# Designing a minibinder for a TnsA-like endonuclease subunit

The target was the TnsA-like heteromeric transposase endonuclease subunit from Mycobacteriaceae.

Target sequence: MTRVLACVDGSVQNLQVSSDVGSVQLEHTTPIREFFSWPGKRNYEGLYWSSTNRRHVEFESLLEREYLLAADNASDIVAIAAQPLALLWPRDTRGNRDHVADFFVRLANGDGRLVDVRSAKGAEKHAEQSALTRRVCDEIGWDYEVFTGLHPELAHNLRWLAGYRHDRSAPPTEVSGGTWPLAMFCTIPCPC

Starting binder: MKTYTLEELQRLGIRLNPKNVRALKGVPVTVEIRERDGRYTVELRDEDGNVLASARYTDPPEIVPIKVNTDHPRAEHAERVFAGVIFWLLRQ

Predicted complex (target, then binder):
Amino acid sequence: MTRVLACVDGSVQNLQVSSDVGSVQLEHTTPIREFFSWPGKRNYEGLYWSSTNRRHVEFESLLEREYLLAADNASDIVAIAAQPLALLWPRDTRGNRDHVADFFVRLANGDGRLVDVRSAKGAEKHAEQSALTRRVCDEIGWDYEVFTGLHPELAHNLRWLAGYRHDRSAPPTEVSGGTWPLAMFCTIPCPC
Amino acid sequence: MKTYTLEELQRLGIRLNPKNVRALKGVPVTVEIRERDGRYTVELRDEDGNVLASARYTDPPEIVPIKVNTDHPRAEHAERVFAGVIFWLLRQ
């Protein structure tokens, strides 16, 4: 009875969780926050230009921006959508609030991955919600990832390559994501 | 047939993104809901009766396409408000 709420190509979708949801092109969604306010998230940090999508993707925290940096540099991710859906729990479910996922990514092999971005403390605090979300993803056939950050050295290097440089300087941009071992991404599949 | 202002829907608990509601300030709108035999027609209208957005669906709905009057200067914001109303109705 859990439902998936999304807007895909101008159509509102209110689907019961099933394996059939896996066929929905969630990489083509309008971010859920465009339609309604969601409690507990009031900061809007900005837009990240994604070379993968060839368009901007929304983020709501620096940690989400860090995820986008990693995902945009992963060779196996072919599309990234922000706030792709809300999970609507059954009305008689106590203590659970509807959950807006942070990202959905489409992999080159056709698989889907739902992503929640949380600090390490946030991941512990919301472990029950993440467990429920993982069960939904298992039923649909998506991977599910709780991203809590990159290794500090990798995060530093990705920020340098992605142009954090314009905060203080403008060093040359290198298209060299393939020169770094993708296994250093804590949340991204092996390098091609 | 039921007709609501956005203020009435907000009192009933709808939580629309406030940037879209603010963008329609000065364009008073109503939501009209008609039902016949499990077929729903929902329309967002301005004061002059122009339809800014509409949708039709049958119960139980899973996919609801939204038709938008793209000529209206506030069309994008009207679409967002209307989609939010549709989401809210589907949860009722």

All structures and effects described here are model predictions, and none was tested in the laboratory.

## The loop and helix facing target E34 to P39

The first design carried L16->G/Q92->Y. Binder L16 had grazed target F35, F36 and S37, and binder Q92 had brushed target R91. The predicted outcome for target engagement was a loss. Both replacements kept those faint contacts, but binder R15 stopped packing against target P39. Glycine may have made the loop too flexible, though the tyrosine could also have contributed.

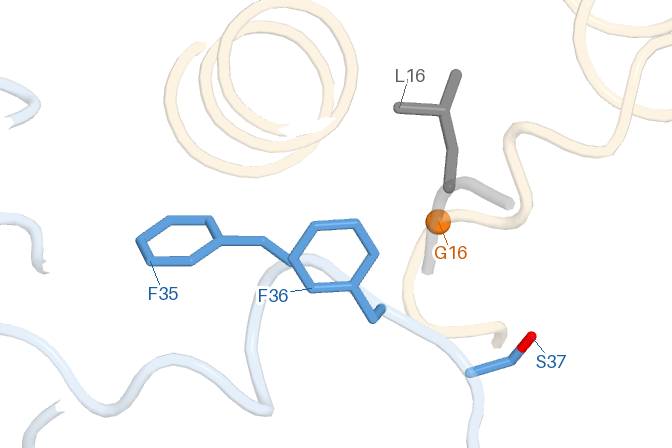
L16->G beside target F35, F36 and S37, with the old side chain in gray, the new one in orange and target residues in blue. Only one of the repeated predictions is pictured each time, with dashes for its possible hydrogen bonds; a bond that most other predictions lack is treated as absent in the text.

Next came R15->L/P18->Y/L90->S. Binder R15 had formed a backbone hydrogen bond with target S37 and rested on P39. Binder P18 had skimmed target S37, and binder L90 had packed against target N14. With these mutations, the binder was predicted to fall far below the running best. No reliable pose emerged, perhaps because a rigid proline and a helix 3 leucine were removed together.

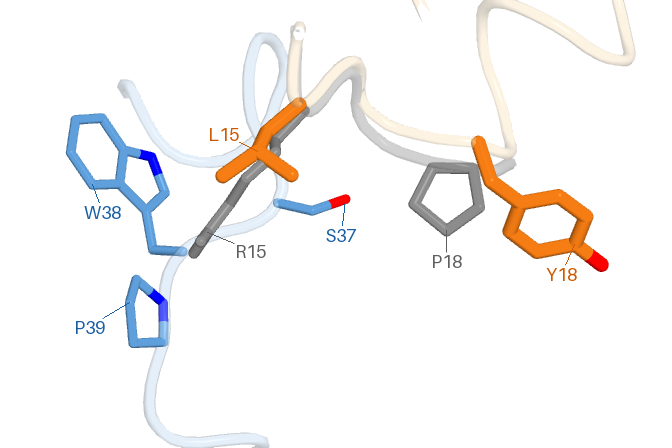
R15->L/P18->Y near target S37, W38 and P39.

L16->M/P65->L changed two lightly engaged binder residues: L16, beside target F35 to S37, and P65, beside target G10 and S11. The pair was classified as strongly reducing predicted affinity. The binder's placement became uncertain, which such faint contacts do not explain. Either residue may have helped shape the binder itself.

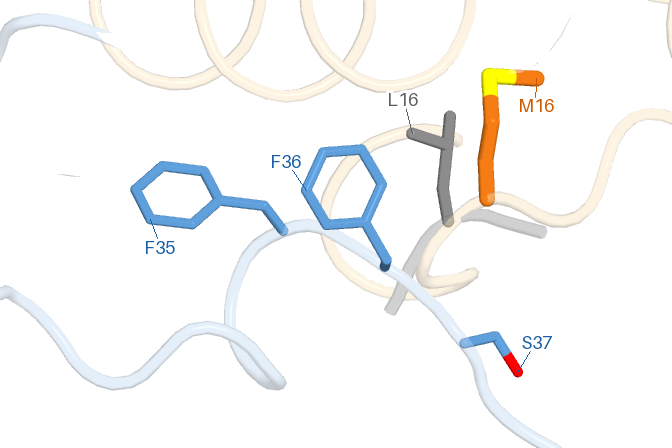
L16->M beside target F35, F36 and S37.

In N20->R/Q92->K, binder N20 had hydrogen-bonded to the backbone of target E34, while binder Q92 had only brushed the target. The computed outcome was essentially no change. Binder R20 formed a salt bridge with target E34, binder N17 gained a hydrogen bond to that residue's backbone, and K92 stayed peripheral. Trading one polar contact for another probably gained little, and the starting design remained the running best.

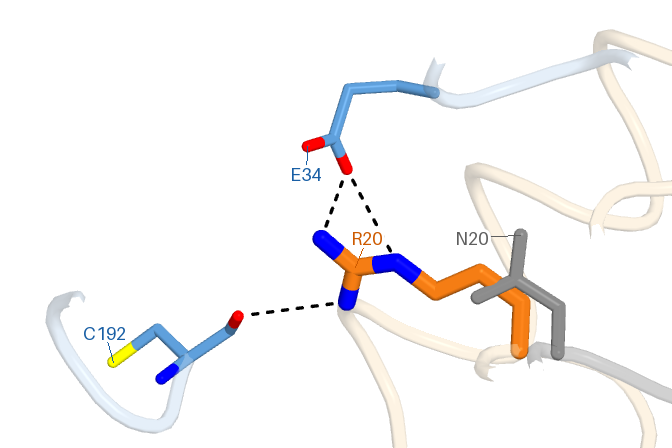
N20->R with target E34 and C192.

## Helix 3 and the hydrophobic patch

I66->Q/F87->W altered two hydrophobic contacts. Binder I66 had packed on target V12 and made a backbone hydrogen bond with G10. Binder F87 had nestled among target L5, A6, C7, V12, I32, F35 and F36. In the model, this design underperformed the running best by a wide margin. It found no dependable pose. Tryptophan may have been too bulky for the patch, and glutamine a poor partner for valine.

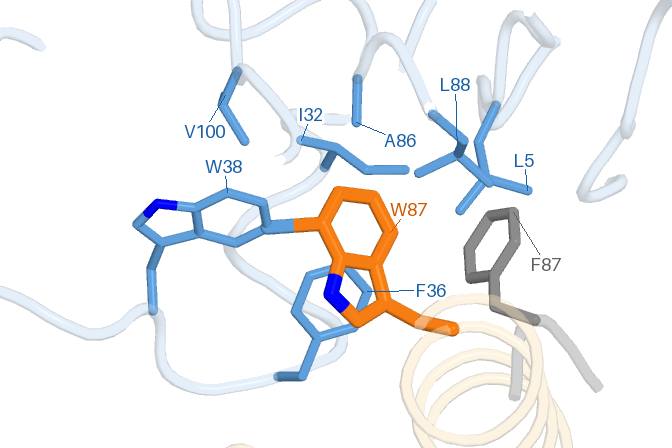
F87->W among target residues including L5, I32, F36 and L88.

L16->I/G84->I/F87->M combined that same phenylalanine with binder L16 and G84, both of which had grazed target F35. The combination was classed as lowering predicted affinity. Binder I84 packed on target F35, but I16 made no lasting contact, and M87 lost target A6, I32 and F35. A flexible methionine probably covered the patch less well than an aromatic ring.

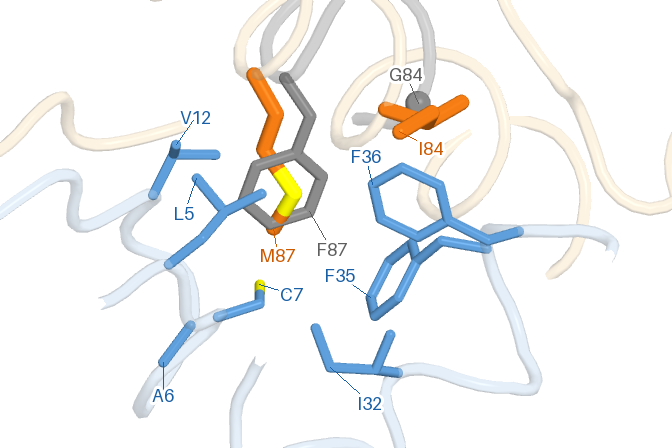
F87->M/G84->I against target L5, A6, C7, V12, I32, F35 and F36.

## The strand along target G10 to L15

The next design was L16->Q/P61->D/V64->F. Binder L16 had lain beside target F35 to S37, binder P61 had skimmed target N14, and binder V64 had paired backbones with target V12. The predicted result was a large loss, with no trustworthy pose. Side chains can influence backbone pairing, so phenylalanine may have disturbed the strand, but the other mutations were equally plausible causes.

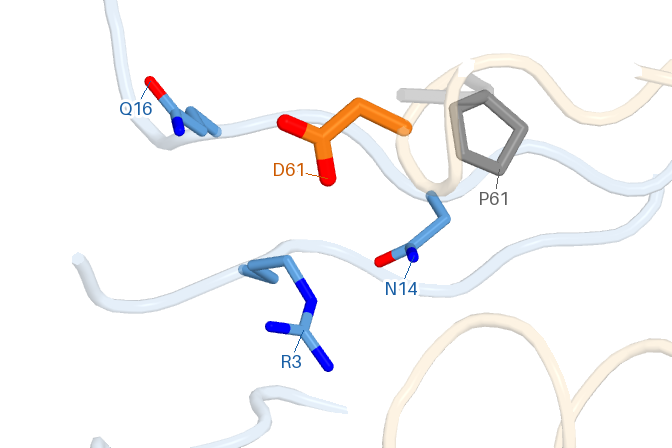
P61->D near target R3, N14 and Q16, with the variant laid onto the earlier design's pose.

V64->T/I66->L changed the binder residues whose backbones bonded to target V12 and G10, respectively. With both in place, the binder was predicted to do far worse than the running best. The model could not place it with confidence. Threonine adds polarity and leucine moves a branch point, so this segment may depend on both greasiness and exact shape.

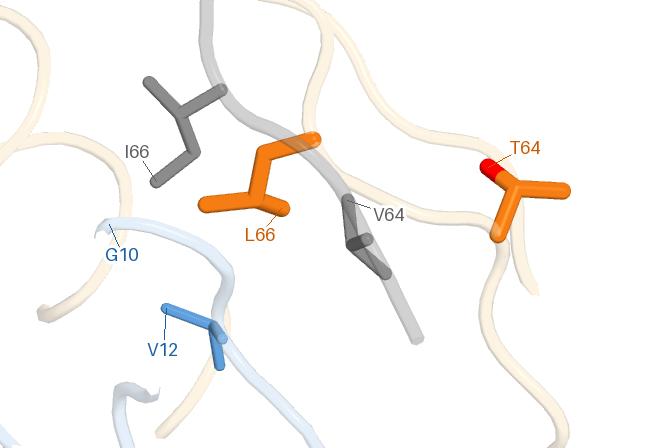
I66->L/V64->T beside target G10 and V12.

In I66->N/A83->L, binder I66 had contacted target G10 and V12, and binder A83 had packed on target F35. The model classed the pair as affinity-reducing. Binder N66 lost the G10 bond and only grazed V12. Binder L83 still met target F35, but binder N17 lost its backbone bond to that residue, and binder F87 shifted from target A6 and C7 toward A86. A loosened strand end and a crowded helix could each explain the decline.

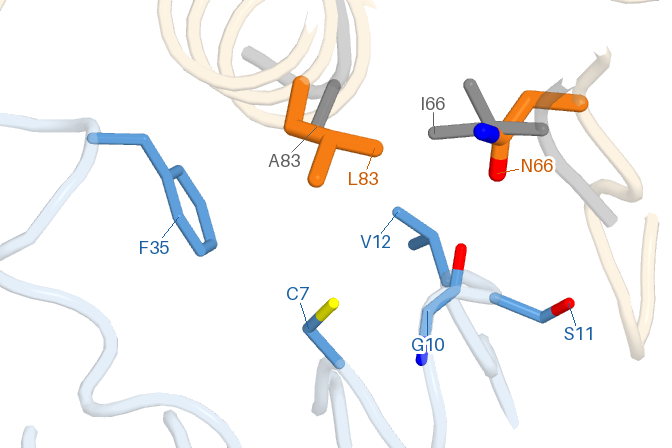
A83->L/I66->N near target C7, G10, S11, V12 and F35.

## Polar contacts around target E34 and N14

N17->D/E62->F came next. Binder N17 had hydrogen-bonded to the backbones of target R33 and F35 and packed on E34 and F36. Binder E62 had paired backbones with target N14 and touched L15. Predicted engagement declined. Binder D17 kept only packing on target F35, while F62 kept the N14 bond but lost L15. New contacts from binder R15 and L90 did not compensate. Aspartate cannot donate a side-chain hydrogen bond as asparagine does, and target E34 may have repelled it.

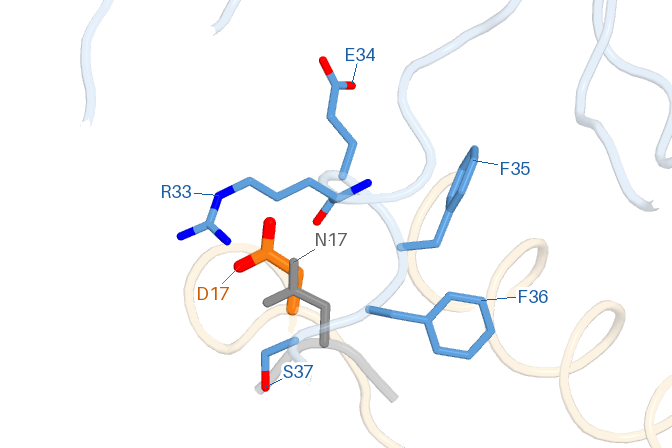
N17->D beside target R33 to S37.

E62->H/R80->E again changed the binder's partner for target N14, along with binder R80, which had packed on target E34 and F35 and formed a salt bridge with E34. This design was predicted to trail the running best badly. No convincing pose remained. Placing a negative charge opposite target E34 was a likely cause, although the histidine was not tested separately.

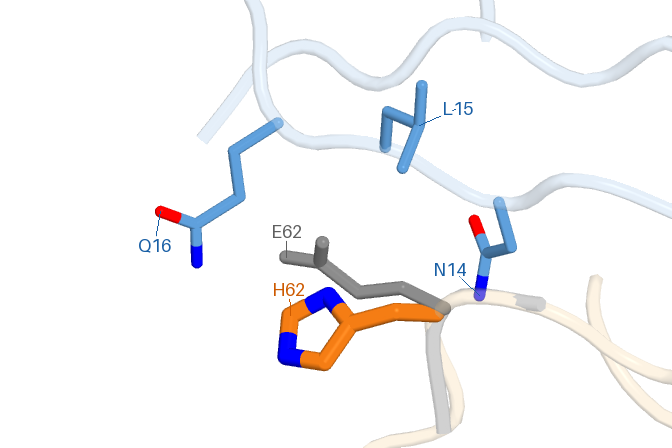
E62->H beside target N14, L15 and Q16.

In K2->R/I63->T/R80->K, binder K2 had made no lasting target contact, I63 had packed on target Q13, and R80 had bridged to target E34. The design was classified as enhancing predicted affinity and became the running best. Binder T63 added a hydrogen bond to target Q13, K80 kept arginine's contacts, and R2 stayed uninvolved. Binder L90 gained target R3 and L5, while binder I66 stopped packing on V12. Threonine's hydroxyl plausibly suited the glutamine, but no mutation could be credited alone.

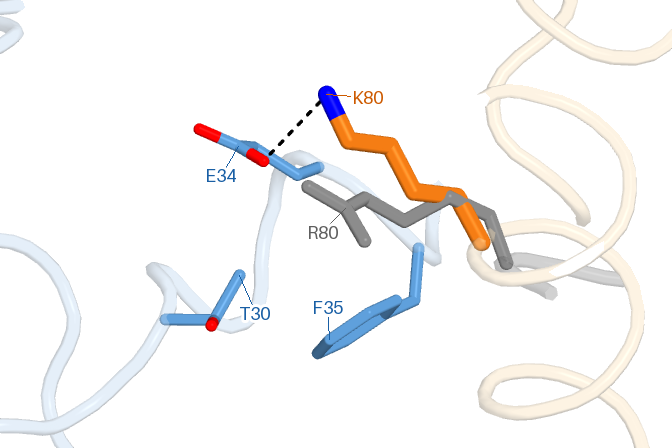
R80->K with target T30, E34 and F35.

On that background came R15->P/P61->S/K80->R. Binder R15 had engaged target S37 and P39, the backbone of binder P61 now bonded to target N14, and K80 had contacted target E34 and F35. The computed outcome was a large loss. Binder P15 kept the S37 backbone bond but packed on F36 instead of S37 and P39. Binder S61 lost the N14 bond, and binder L90 lost target R3 and L5. Since R80 retained lysine's contacts, the two loop mutations seemed the likelier causes.

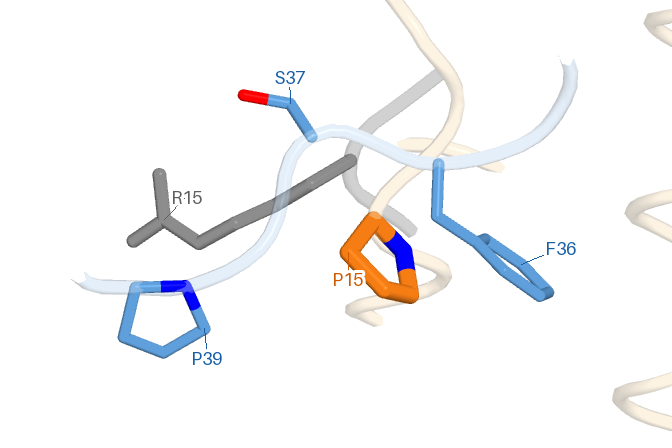
R15->P near target F36, S37 and P39.

## Helix 3 and the supporting scaffold

T41->V/F82->H changed binder residues in strand 3 and helix 3, neither in steady contact with the target. The binder was predicted to outperform the running best, and both mutations were carried forward. Neither new residue engaged the target, so contacts did not explain the gain. An effect on the binder's own fold was possible.

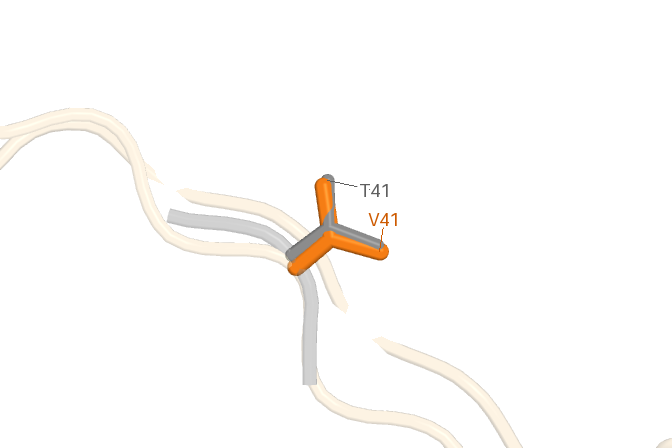
T41->V, with no target residue close enough to be drawn.

In P28->G/I86->L, binder P28 had sat in a loop without lasting target contact, and binder I86 had packed on target V12. The pair was classed as raising predicted affinity and was kept. Binder L86 still packed on V12, G28 remained uninvolved, and binder L90 lost its packing on target N14. Leucine generally suits helices better than isoleucine, which may have helped, but the contacts offered no clear explanation.

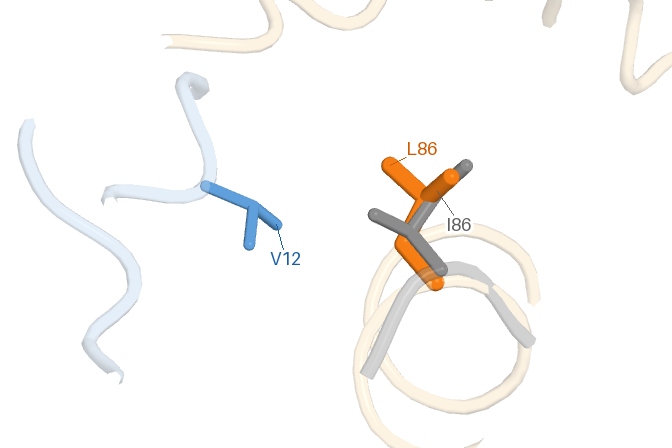
I86->L against target V12.

## What this target wants from a binder

The best design carried K2->R/P28->G/T41->V/I63->T/R80->K/F82->H/I86->L. It was predicted to engage the target far better than the start, with a confidently modelled interface.

Final binder: MRTYTLEELQRLGIRLNPKNVRALKGVGVTVEIRERDGRYVVELRDEDGNVLASARYTDPPETVPIKVNTDHPRAEHAEKVHAGVLFWLLRQ

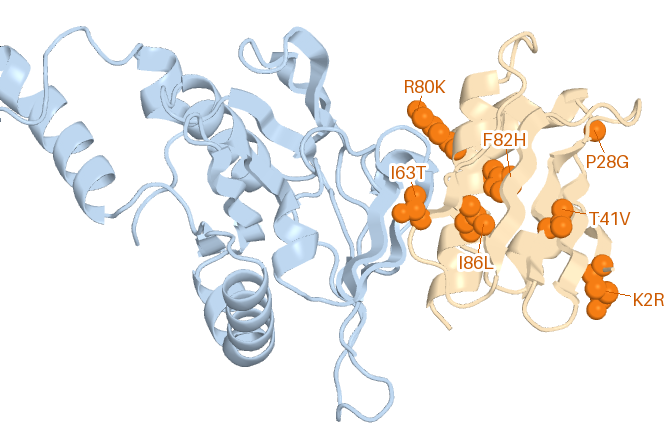
The final complex, with the target in pale blue, the binder in pale orange and side chains that differ from the start as orange spheres.

The predictions favor a helix that presents phenylalanine at binder position 87 to target L5, A6, I32, F35 and F36. Around it, binder A83 meets target F35, L86 meets V12 and L90 meets L5, while binder R91 forms a salt bridge with target D98.

They also favor backbone pairing from binder E62, V64 and I66 to target N14, V12 and G10, with proline at binder position 61 and a small hydrogen-bonding side chain at 63 facing target Q13. Along target R33 to P39, they favor binder R15, a neutral amide at 17 and a positive charge at 80.

The predictions argue against acidic residues near target E34, larger or more flexible replacements for binder F87, and changes to binder R15, L16, P61, V64 or I66. Because mutations were always tested in combination, each of these preferences remains an inference.